The target is the terminase small subunit from an unclassified Dolichocephalovirinae virus.

Target sequence: MAKTAAARAKAAPANIVRGPARAESDSRSTEVAVPAAPAILTPEDFRTIGEALNGTHWQADIAKLLLCSKSQVTRYLNKSRGLTPLVARQMREILLDRIAELATLLEMEGMPNAESDETQDAIRTILTVCDDLQQQKA

Starting nanobody, numbered sequentially along the chain: EVQLVESGGGLVQPGGSLRLSCAASGYSFIAFNMGWYRQAPGKGREFVAAISIDGGTDYADSVKGRFTISRDNSKNTVYLQMNSLRAEDTAVYYCAALRVGRGLKQYWGQGTQVTVSS

Predicted starting complex, target first:
Amino acid sequence: MAKTAAARAKAAPANIVRGPARAESDSRSTEVAVPAAPAILTPEDFRTIGEALNGTHWQADIAKLLLCSKSQVTRYLNKSRGLTPLVARQMREILLDRIAELATLLEMEGMPNAESDETQDAIRTILTVCDDLQQQKA
Amino acid sequence: EVQLVESGGGLVQPGGSLRLSCAASGYSFIAFNMGWYRQAPGKGREFVAAISIDGGTDYADSVKGRFTISRDNSKNTVYLQMNSLRAEDTAVYYCAALRVGRGLKQYWGQGTQVTVSS
């Protein structure tokens, strides 16, 4: 039904037509198959992820998870400090950890169908996929 | 298992200097952002400084210009040079490490006491 929207979000970054590839990242790469362009979040993406993870007052919590000051989070949001590929990787890892954590809630005592084979198989699959994605190099 | 051991704390007069060290062991080096936090008696732990894997630095406003964080990856050691020390810098200083890649995980040292007094 509406599942294709999520798949499109991850497939489009190199296809966004803002100009012919930022040649800057592609022209210097002579290595094999490693992605040419580093992933960088916009301030708006960074806010969207932070709010999804920790609600309206997310900045202090995200600063703790990133091991940085709350002021640094503010500097990312107001563009006085540029977001980096390292921060994008860190946010991806936080998201994957949260997905794994949420999946285990499906087996809480009192959760409908918590002990069913279908639920347990789904949890196992989600945890495996999250772990595999955590091992992926950017 | 990752272990962090701080050293270099002590008693110093206002205006003086100290250099803290944090030796890290039990990990593959290069995959850690490193930082310093401090805790005064009866207060919460507060951010002091951090240095990322890529060398970027971040400082609390209260220490900017006086403290400098650095790292020596060949020694698995992070340093905090503290100059122009003030009484309000008195605290236990903790080294922290953030593993990046394979899931984020934080590690903490046991702390080293810094006392700034006349």
């Amino acid at each position: 039904m509406a599942k294709t929207a999520a798949a499109r979000a991850k497939a489009a970054p190199a296809n966004i037509v803002r100009g012919p590839a930022r040649a800057e990242s592609d022209s210097r790469s002579t290595e094999v198959a490693v992605p040419a362009a580093p992933a960088i979040l916009t301030p708006e993406d960074f806010r969207t992820i932070g709010e999804a993870l920790n609600g309206t007052h997310w900045q202090a919590d995200i600063a703790k998870l990133l091991l940085c000051s709350k002021s640094q989070v503010t500097r990312y949001l107001n563009k006085s400090r540029g977001l980096t590929p390292l921060v994008a990787r860190q946010m991806r890892e936080i998201l994957l950890d949260r997905i794994a954590e949420l999946a285990t809630l499906l087996e809480m005592e009192g959760m409908p169908n918590a002990e069913s084979d279908e639920t347990q198989d789904a949890i196992r699959t989600i945890l495996t996929v999250c772990d595999d994605l955590q091992q992926q190099k950017a | 298992e990752v272990q962090l051991v701080e050293s270099g704390g002590g008693l110093v007069q206002p205006g003086g200097s100290l250099r803290l060290s944090c030796a890290a062991s039990g990990y593959s080096f290069i995959a850690f952002n490193m930082g310093w936090y401090r805790q005064a008696p009866g207060k919460g732990r507060e951010f002091v400084a951090a240095i990322s894997i890529d060398g970027g630095t971040d400082y609390a406003d209260s220490v900017k210009g006086r403290f400098t964080i650095s790292r020596d990856n060949s020694k698995n050691t992070v340093y905090l040079q503290m100059n122009s020390l003030r009484a309000e810098d008195t605290a236990v200083y903790y080294c922290a490490a953030l593993r990046v890649g394979r899931g984020l995980k934080q590690y903490w040292g046991q702390g080293t006491q810094v006392t700034v007094s006349s």

All structures and binding changes here come from a computer model's assessment of predicted interfaces, not from measurement.

## D54->L + G101->D

How does the nanobody respond to D54->L + G101->D, which removes an acid from CDR2 and adds one to CDR3? Predicted affinity is far lower than for the starting design, which remains the incumbent.

Originally, binder D54 only grazes target L86, while the backbone of binder G101 hydrogen-bonds to target E93. An aspartate beside that glutamate could be repelled, but the mutant has no reliable modelled position, and neither swap can be singled out.

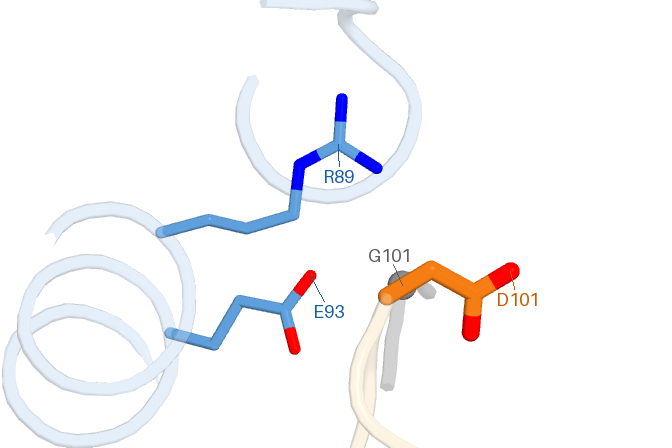
G101->D is overlaid on the earlier pose near target R89 and E93, with the old side chain gray, the new one orange and target residues blue. Each close-up shows one of several predicted models, with close polar atoms joined by dashes; the description keeps to bonds found in a majority of the models.

## A96->L + A97->T + G103->L

What comes of enlarging three small CDR3 residues with A96->L + A97->T + G103->L? The mutant underperforms badly in silico.

In the incumbent, binder A96 rests against target L67, binder A97 brushes it, and the binder's G103 backbone hydrogen-bonds to target Q134. Larger side chains may crowd these spots, though the model cannot place the mutant firmly enough to show it.

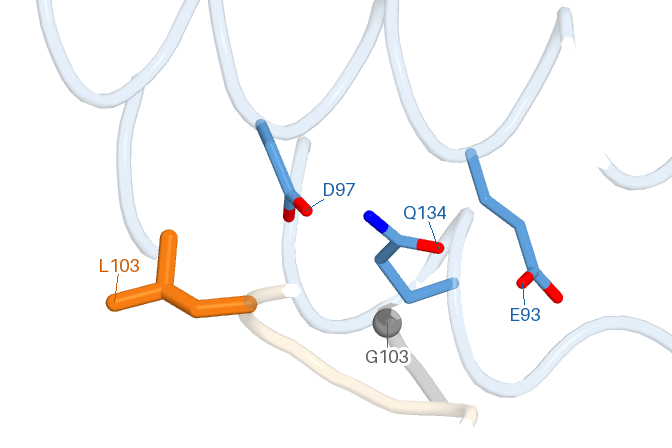
G103->L is superimposed on the earlier pose beside target E93, D97 and Q134.

## G103->W

What if CDR3 changes only by G103->W? This mutant is predicted to bind much more weakly.

No dependable arrangement emerges, so the fate of the backbone bond to target Q134 is unknown. The loss does belong to this one swap, suggesting that tryptophan is too bulky for this part of the loop.

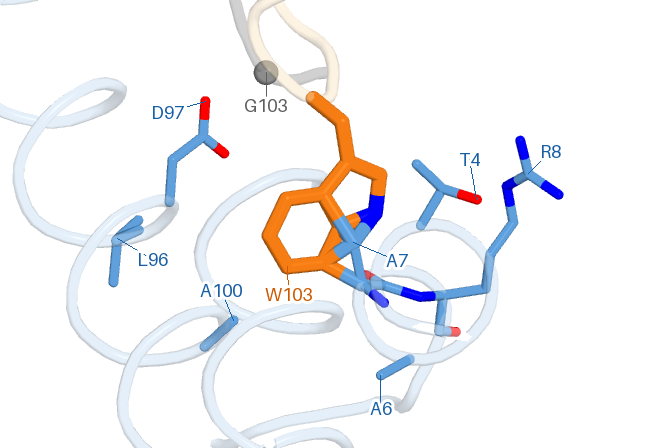
G103->W is shown with target T4, A6, A7, R8, L96, D97 and A100.

## S52->D + D54->M + L98->N

Where does S52->D + D54->M + L98->N, spanning CDR2 and CDR3, take the design? It brings a predicted loss.

Both new CDR2 residues lie against target L86, which their predecessors hardly reach. Binder L98 packs against target L66 and L67; asparagine keeps the L67 contact and hydrogen-bonds to the target backbone at K64 and L65. Burying a polar amide among leucines may cost more than the new bonds repay, although the swaps are not separated.

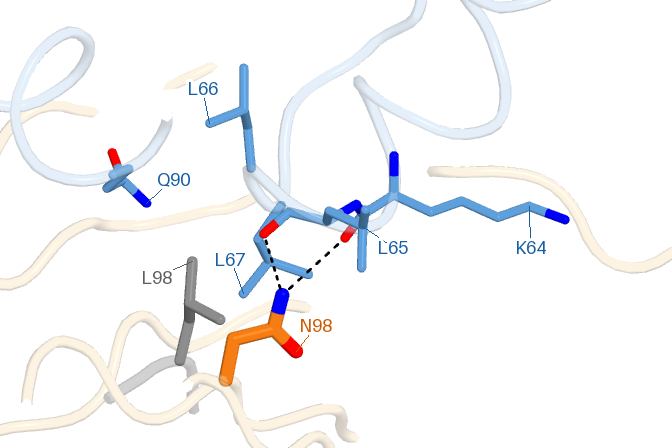
L98->N appears among target K64, L65, L66, L67 and Q90.

## N33->M + D58->I + R102->N

How does N33->M + D58->I + R102->N, one swap in each CDR, fare? The predicted loss is large, and the model settles on no trustworthy complex.

Binder N33 makes only glancing contacts, but binder D58 hydrogen-bonds to target S69, leans on Q72 and forms a salt bridge with R75. Binder R102 bonds to target Q134 and Q135. Isoleucine cannot replace the aspartate's polar interactions, which makes it a plausible contributor.

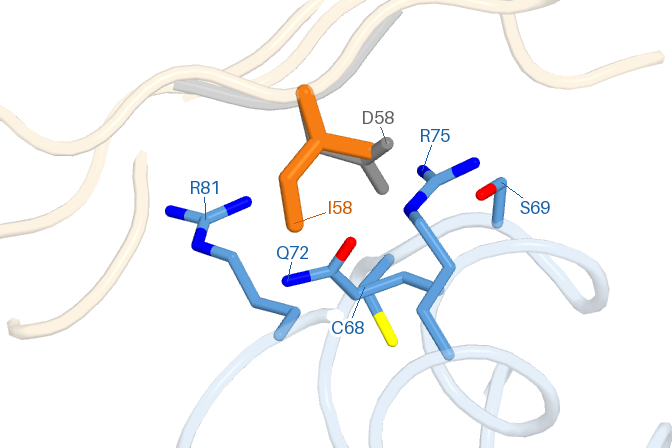
D58->I is laid onto the earlier pose near target C68, S69, Q72, R75 and R81.

## L104->Q

What does L104->Q, a polar replacement for a CDR3 leucine, do? The mutant is predicted to bind more tightly and becomes the incumbent.

The leucine lies against target Q90, E93 and I94, a largely polar stretch of helix. Glutamine keeps the first two contacts, hydrogen-bonds to the target's Q90 backbone and uses its own backbone to bond to target D97. Although binder G101 and G103 lose their backbone bonds, the amide probably helps by both covering this surface and bonding to it.

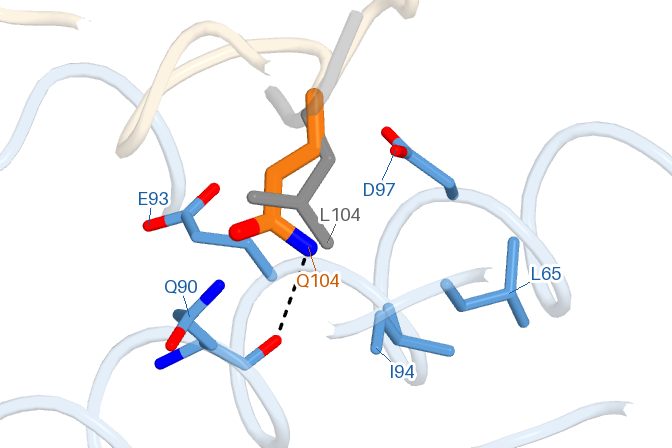
L104->Q faces target L65, Q90, E93, I94 and D97.

## G35->L + I53->S + Q104->H

What follows from altering all three CDRs with G35->L + I53->S + Q104->H? Predicted affinity drops steeply.

Leucine adds bulk where binder G35 skims target L67. Serine removes the hydrophobic group that binder I53 sets against target L86, and histidine replaces the amide bonded to target Q90. Any of these could matter, and the mutant's placement is too uncertain to decide.

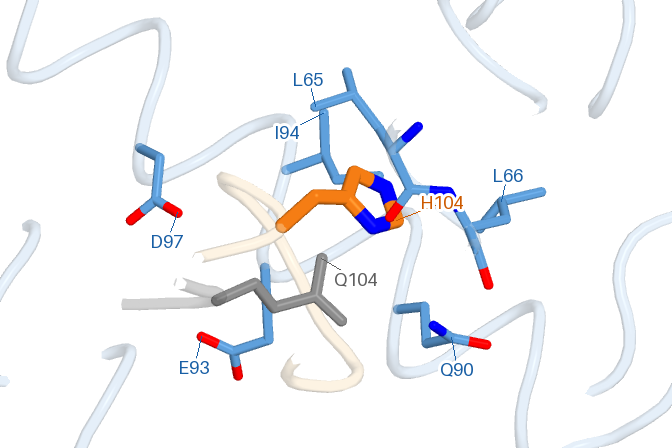
Q104->H is overlaid on the earlier pose among target L65, Q90, E93, I94 and D97.

## A31->S + L98->I

What is the effect of A31->S + L98->I, in CDR1 and CDR3? The pair outperforms the incumbent in silico, and both swaps are carried forward.

Binder residue 31 has no lasting target contact in either form. At binder position 98, packing shifts from target L66 and L67 to L65 and L67. Binder N33 gains a hydrogen bond to target Q90, V100 reaches target R89 and G101 recovers its bond to target E93, though Q106 loses its bond to target K64. Isoleucine may reseat the loop while keeping it hydrophobic, but an indirect role for serine cannot be excluded.

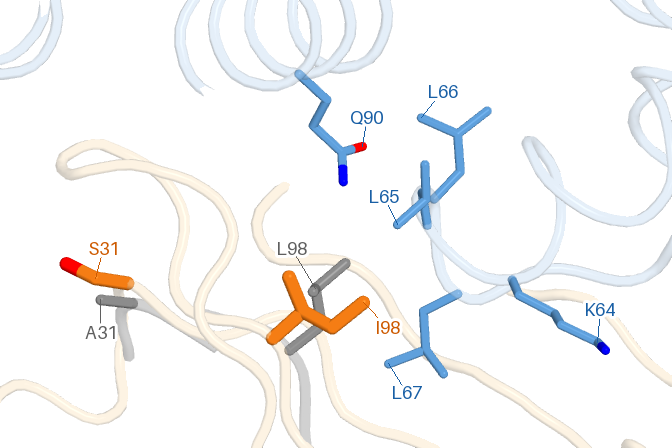
A31->S + L98->I is shown with target K64, L65, L66, L67 and Q90.

## Q104->Y

How does an aromatic ring in CDR3, from Q104->Y, compare? The swap is predicted to be harmless but no real gain, so glutamine stays.

In this incumbent, binder Q104 hydrogen-bonds to target Q90 and E93, and through its backbone to D97. Tyrosine gives up those bonds and spreads across target L65, E93, I94 and D97. The broader packing seems to offset the lost polar contacts.

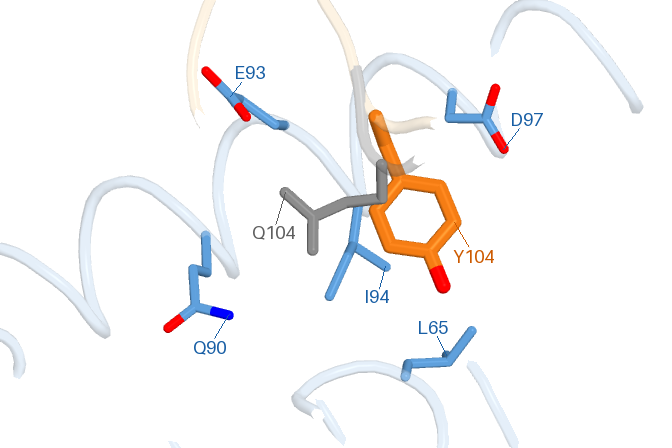
Q104->Y is drawn beside target L65, Q90, E93, I94 and D97.

## G35->S + I98->V + V100->L

What do the small size changes of G35->S + I98->V + V100->L, in CDR1 and CDR3, add up to? Together they give a large predicted loss.

In the incumbent, binder G35 just reaches target L67, I98 sits against target L65 and L67, and V100 meets target R89 and Q90. Shortening one side chain while enlarging two could spoil a close fit, but without a credible model of the complex the cause stays open.

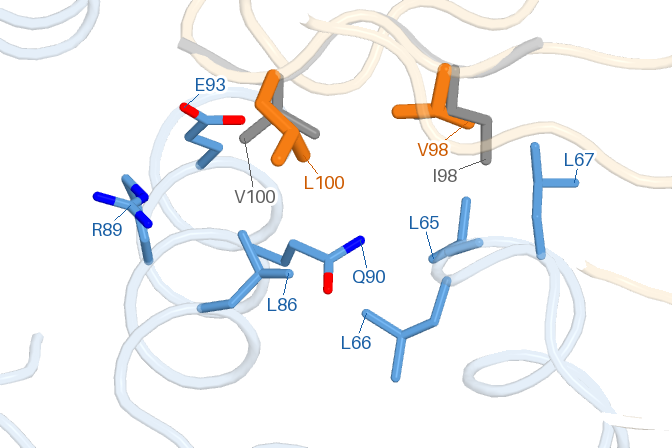
I98->V + V100->L appears with target L65, L66, L67, L86, R89, Q90 and E93.

## G101->Q

What happens when G101->Q gives a CDR3 glycine a side chain? The swap is predicted to be harmful.

Glycine's backbone bond to target E93 gives way to a faint touch. Binder V100 also loses target R89, and binder Q104 loses its hydrogen bond to target E93. Changes spreading to neighbours suggest that glycine allows a loop shape that glutamine adopts less easily.

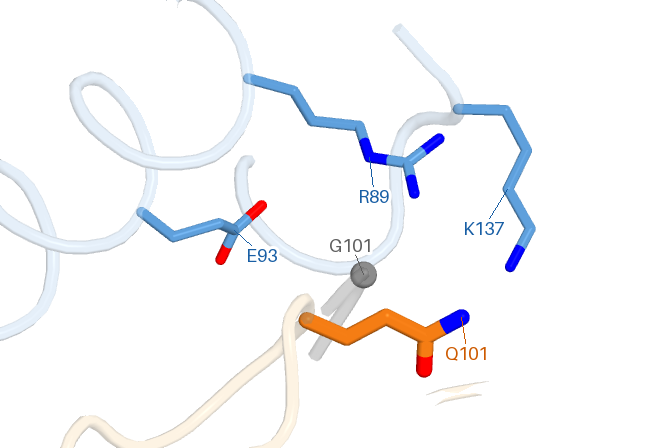
G101->Q is shown near target R89, E93 and K137.

## G103->S

How does CDR3 take a small polar side chain from G103->S? Predicted affinity is about the same, and the incumbent stays.

Glycine's backbone bond to target Q134, present again in this incumbent, is exchanged for a hydrogen bond from serine to target D97. Binder Q104 loses its bond to target E93. Set beside the tryptophan result, this suggests there is room here for a small residue.

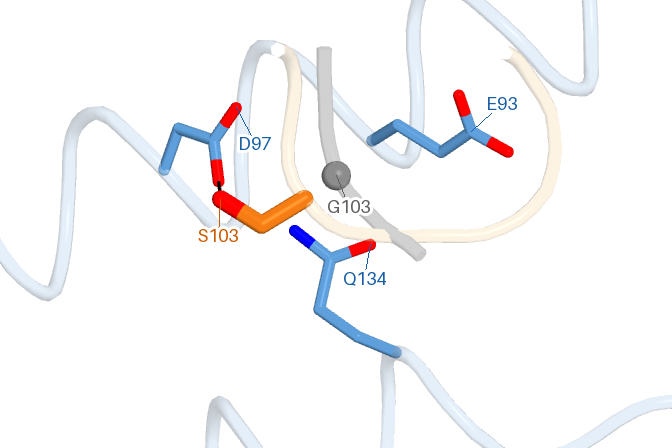
G103->S is drawn with target E93, D97 and Q134.

## S52->D + G101->Q + Q104->Y

What results from combining familiar swaps in S52->D + G101->Q + Q104->Y? The mutant roughly ties the incumbent in silico and is not kept.

Binder D52 settles against target L86, and Y104 adds a hydrogen bond to the target's L65 backbone to its broad packing. Binder Q101 again lacks glycine's bond to target E93, although the binder's G103 backbone now supplies one. Since G101->Q alone is a predicted loss, the other two swaps appear to compensate.

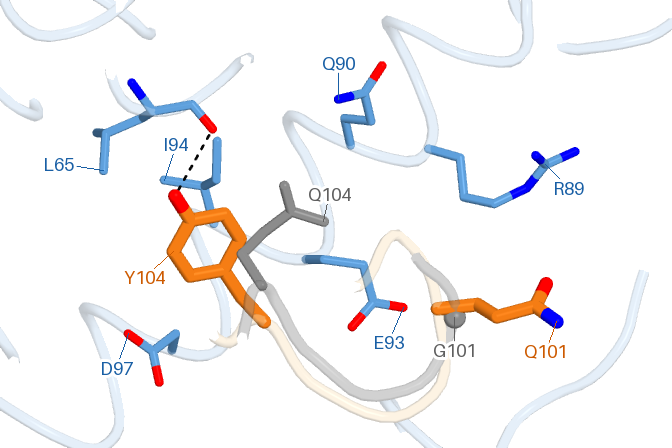
G101->Q + Q104->Y is shown among target L65, R89, Q90, E93, I94 and D97.

## D58->T

What does neutralizing a CDR2 acid with D58->T do? The mutant is predicted to bind far more weakly, with no convincing placement on the target.

Aspartate hydrogen-bonds to both the side chain and backbone of target S69 and pairs with R75. Threonine has a hydroxyl but no charge, so the carboxylate's network probably anchors this side of the interface.

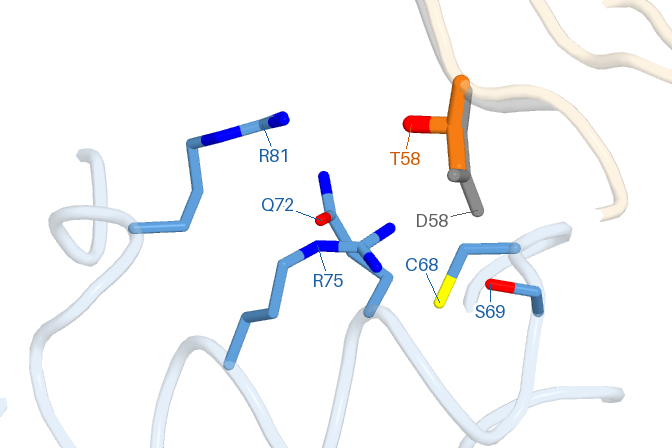
D58->T is superimposed on the earlier pose near target C68, S69, Q72, R75 and R81.

## F32->L + S52->D + Q104->Y

How does F32->L + S52->D + Q104->Y, touching each CDR, turn out? Predicted affinity is higher, and all three swaps enter the incumbent.

Binder residue 32 makes no persistent target contact before or after. Binder D52 packs against target L86, which serine only brushed. Binder Y104 trades glutamine's hydrogen bonds for one to the target's L65 backbone, while covering target L65, E93, I94 and D97. Binder Q106 regains its bond to target K64, though N33 loses its bond to target Q90. Tyrosine alone was neutral, so the gain seems to need at least one companion swap.

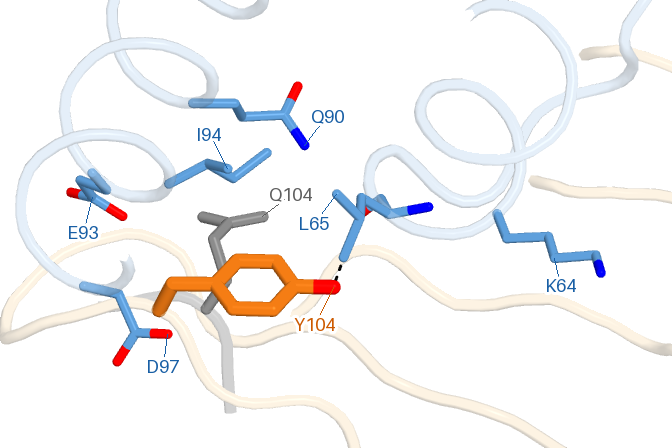
Q104->Y is drawn with target K64, L65, Q90, E93, I94 and D97.

## G101->Y + Y104->I

What if G101->Y + Y104->I moves the tyrosine along CDR3? The mutant underperforms in silico.

Binder Y101 leans on target R89 but lacks glycine's bond to E93. Binder I104 still covers target E93, I94 and D97 and gains a backbone bond to D97, yet no longer reaches L65. Either lost interaction could explain the decline.

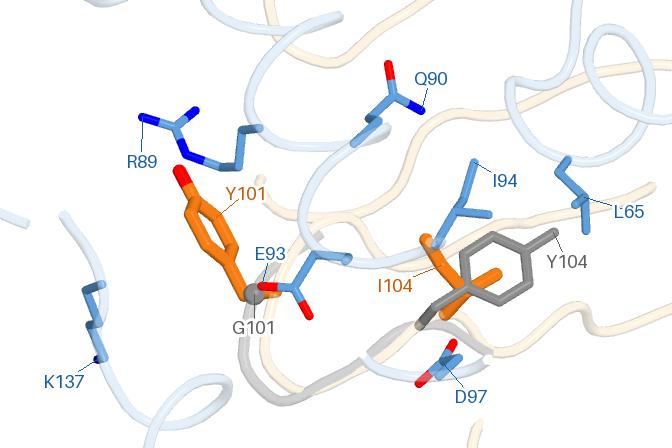
G101->Y + Y104->I appears beside target L65, R89, E93, I94 and D97.

## Y59->N + G101->R + Y104->N

Where does Y59->N + G101->R + Y104->N, in CDR2 and CDR3, lead? Predicted affinity falls sharply.

Binder Y59 only skims target S69, whereas G101 bonds to target E93 and Y104 spans target L65 and I94. Asparagine is probably too short to replace that ring, and arginine may distort the loop, but the modelled complex is too uncertain to assign blame.

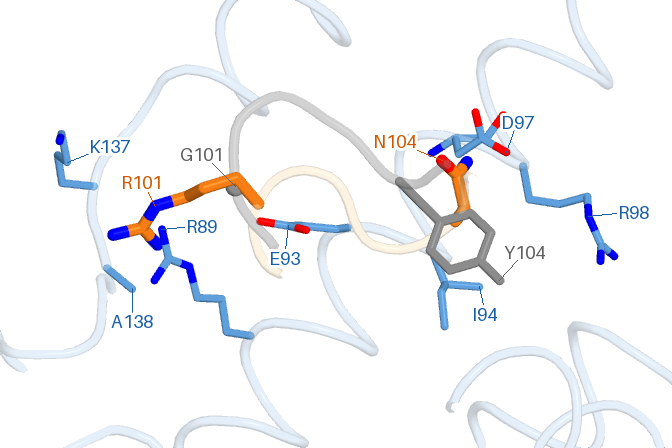
G101->R + Y104->N is laid onto the earlier pose near target R89, E93, I94, D97 and R98.

## What the predictions favor

The best design carries A31->S + F32->L + S52->D + L98->I + L104->Y. It is predicted to bind far more tightly than the start, with moderate confidence in its modelled interface.

Final nanobody: EVQLVESGGGLVQPGGSLRLSCAASGYSFISLNMGWYRQAPGKGREFVAAIDIDGGTDYADSVKGRFTISRDNSKNTVYLQMNSLRAEDTAVYYCAAIRVGRGYKQYWGQGTQVTVSS

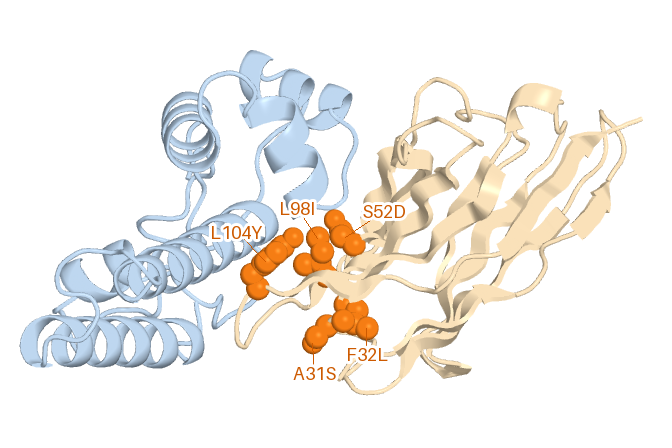
The final complex shows the target in pale blue and the binder in pale orange, with side chains that differ from the start as orange spheres.

The predictions favor hydrophobic cover for the target's L67 loop, supplied by framework residues Y37 and F47 and by A96 and I98 in CDR3. They strongly favor keeping binder D58 against target S69 and R75. Binder D52, I53 and V100 gather around target L86.

Along the target helix bearing E93, the predictions favor glycine at binder position 101 and glycine or serine at 103. Binder position 104 does best with a side chain that both packs and hydrogen-bonds: glutamine, or tyrosine alongside L32 and D52.

The clearest things to avoid are removing the binder's acid at 58 and adding bulk at 101 or 103. A polar residue at 98 and larger ones at 35 or 96 also look unfavorable, though that evidence comes only from combined swaps.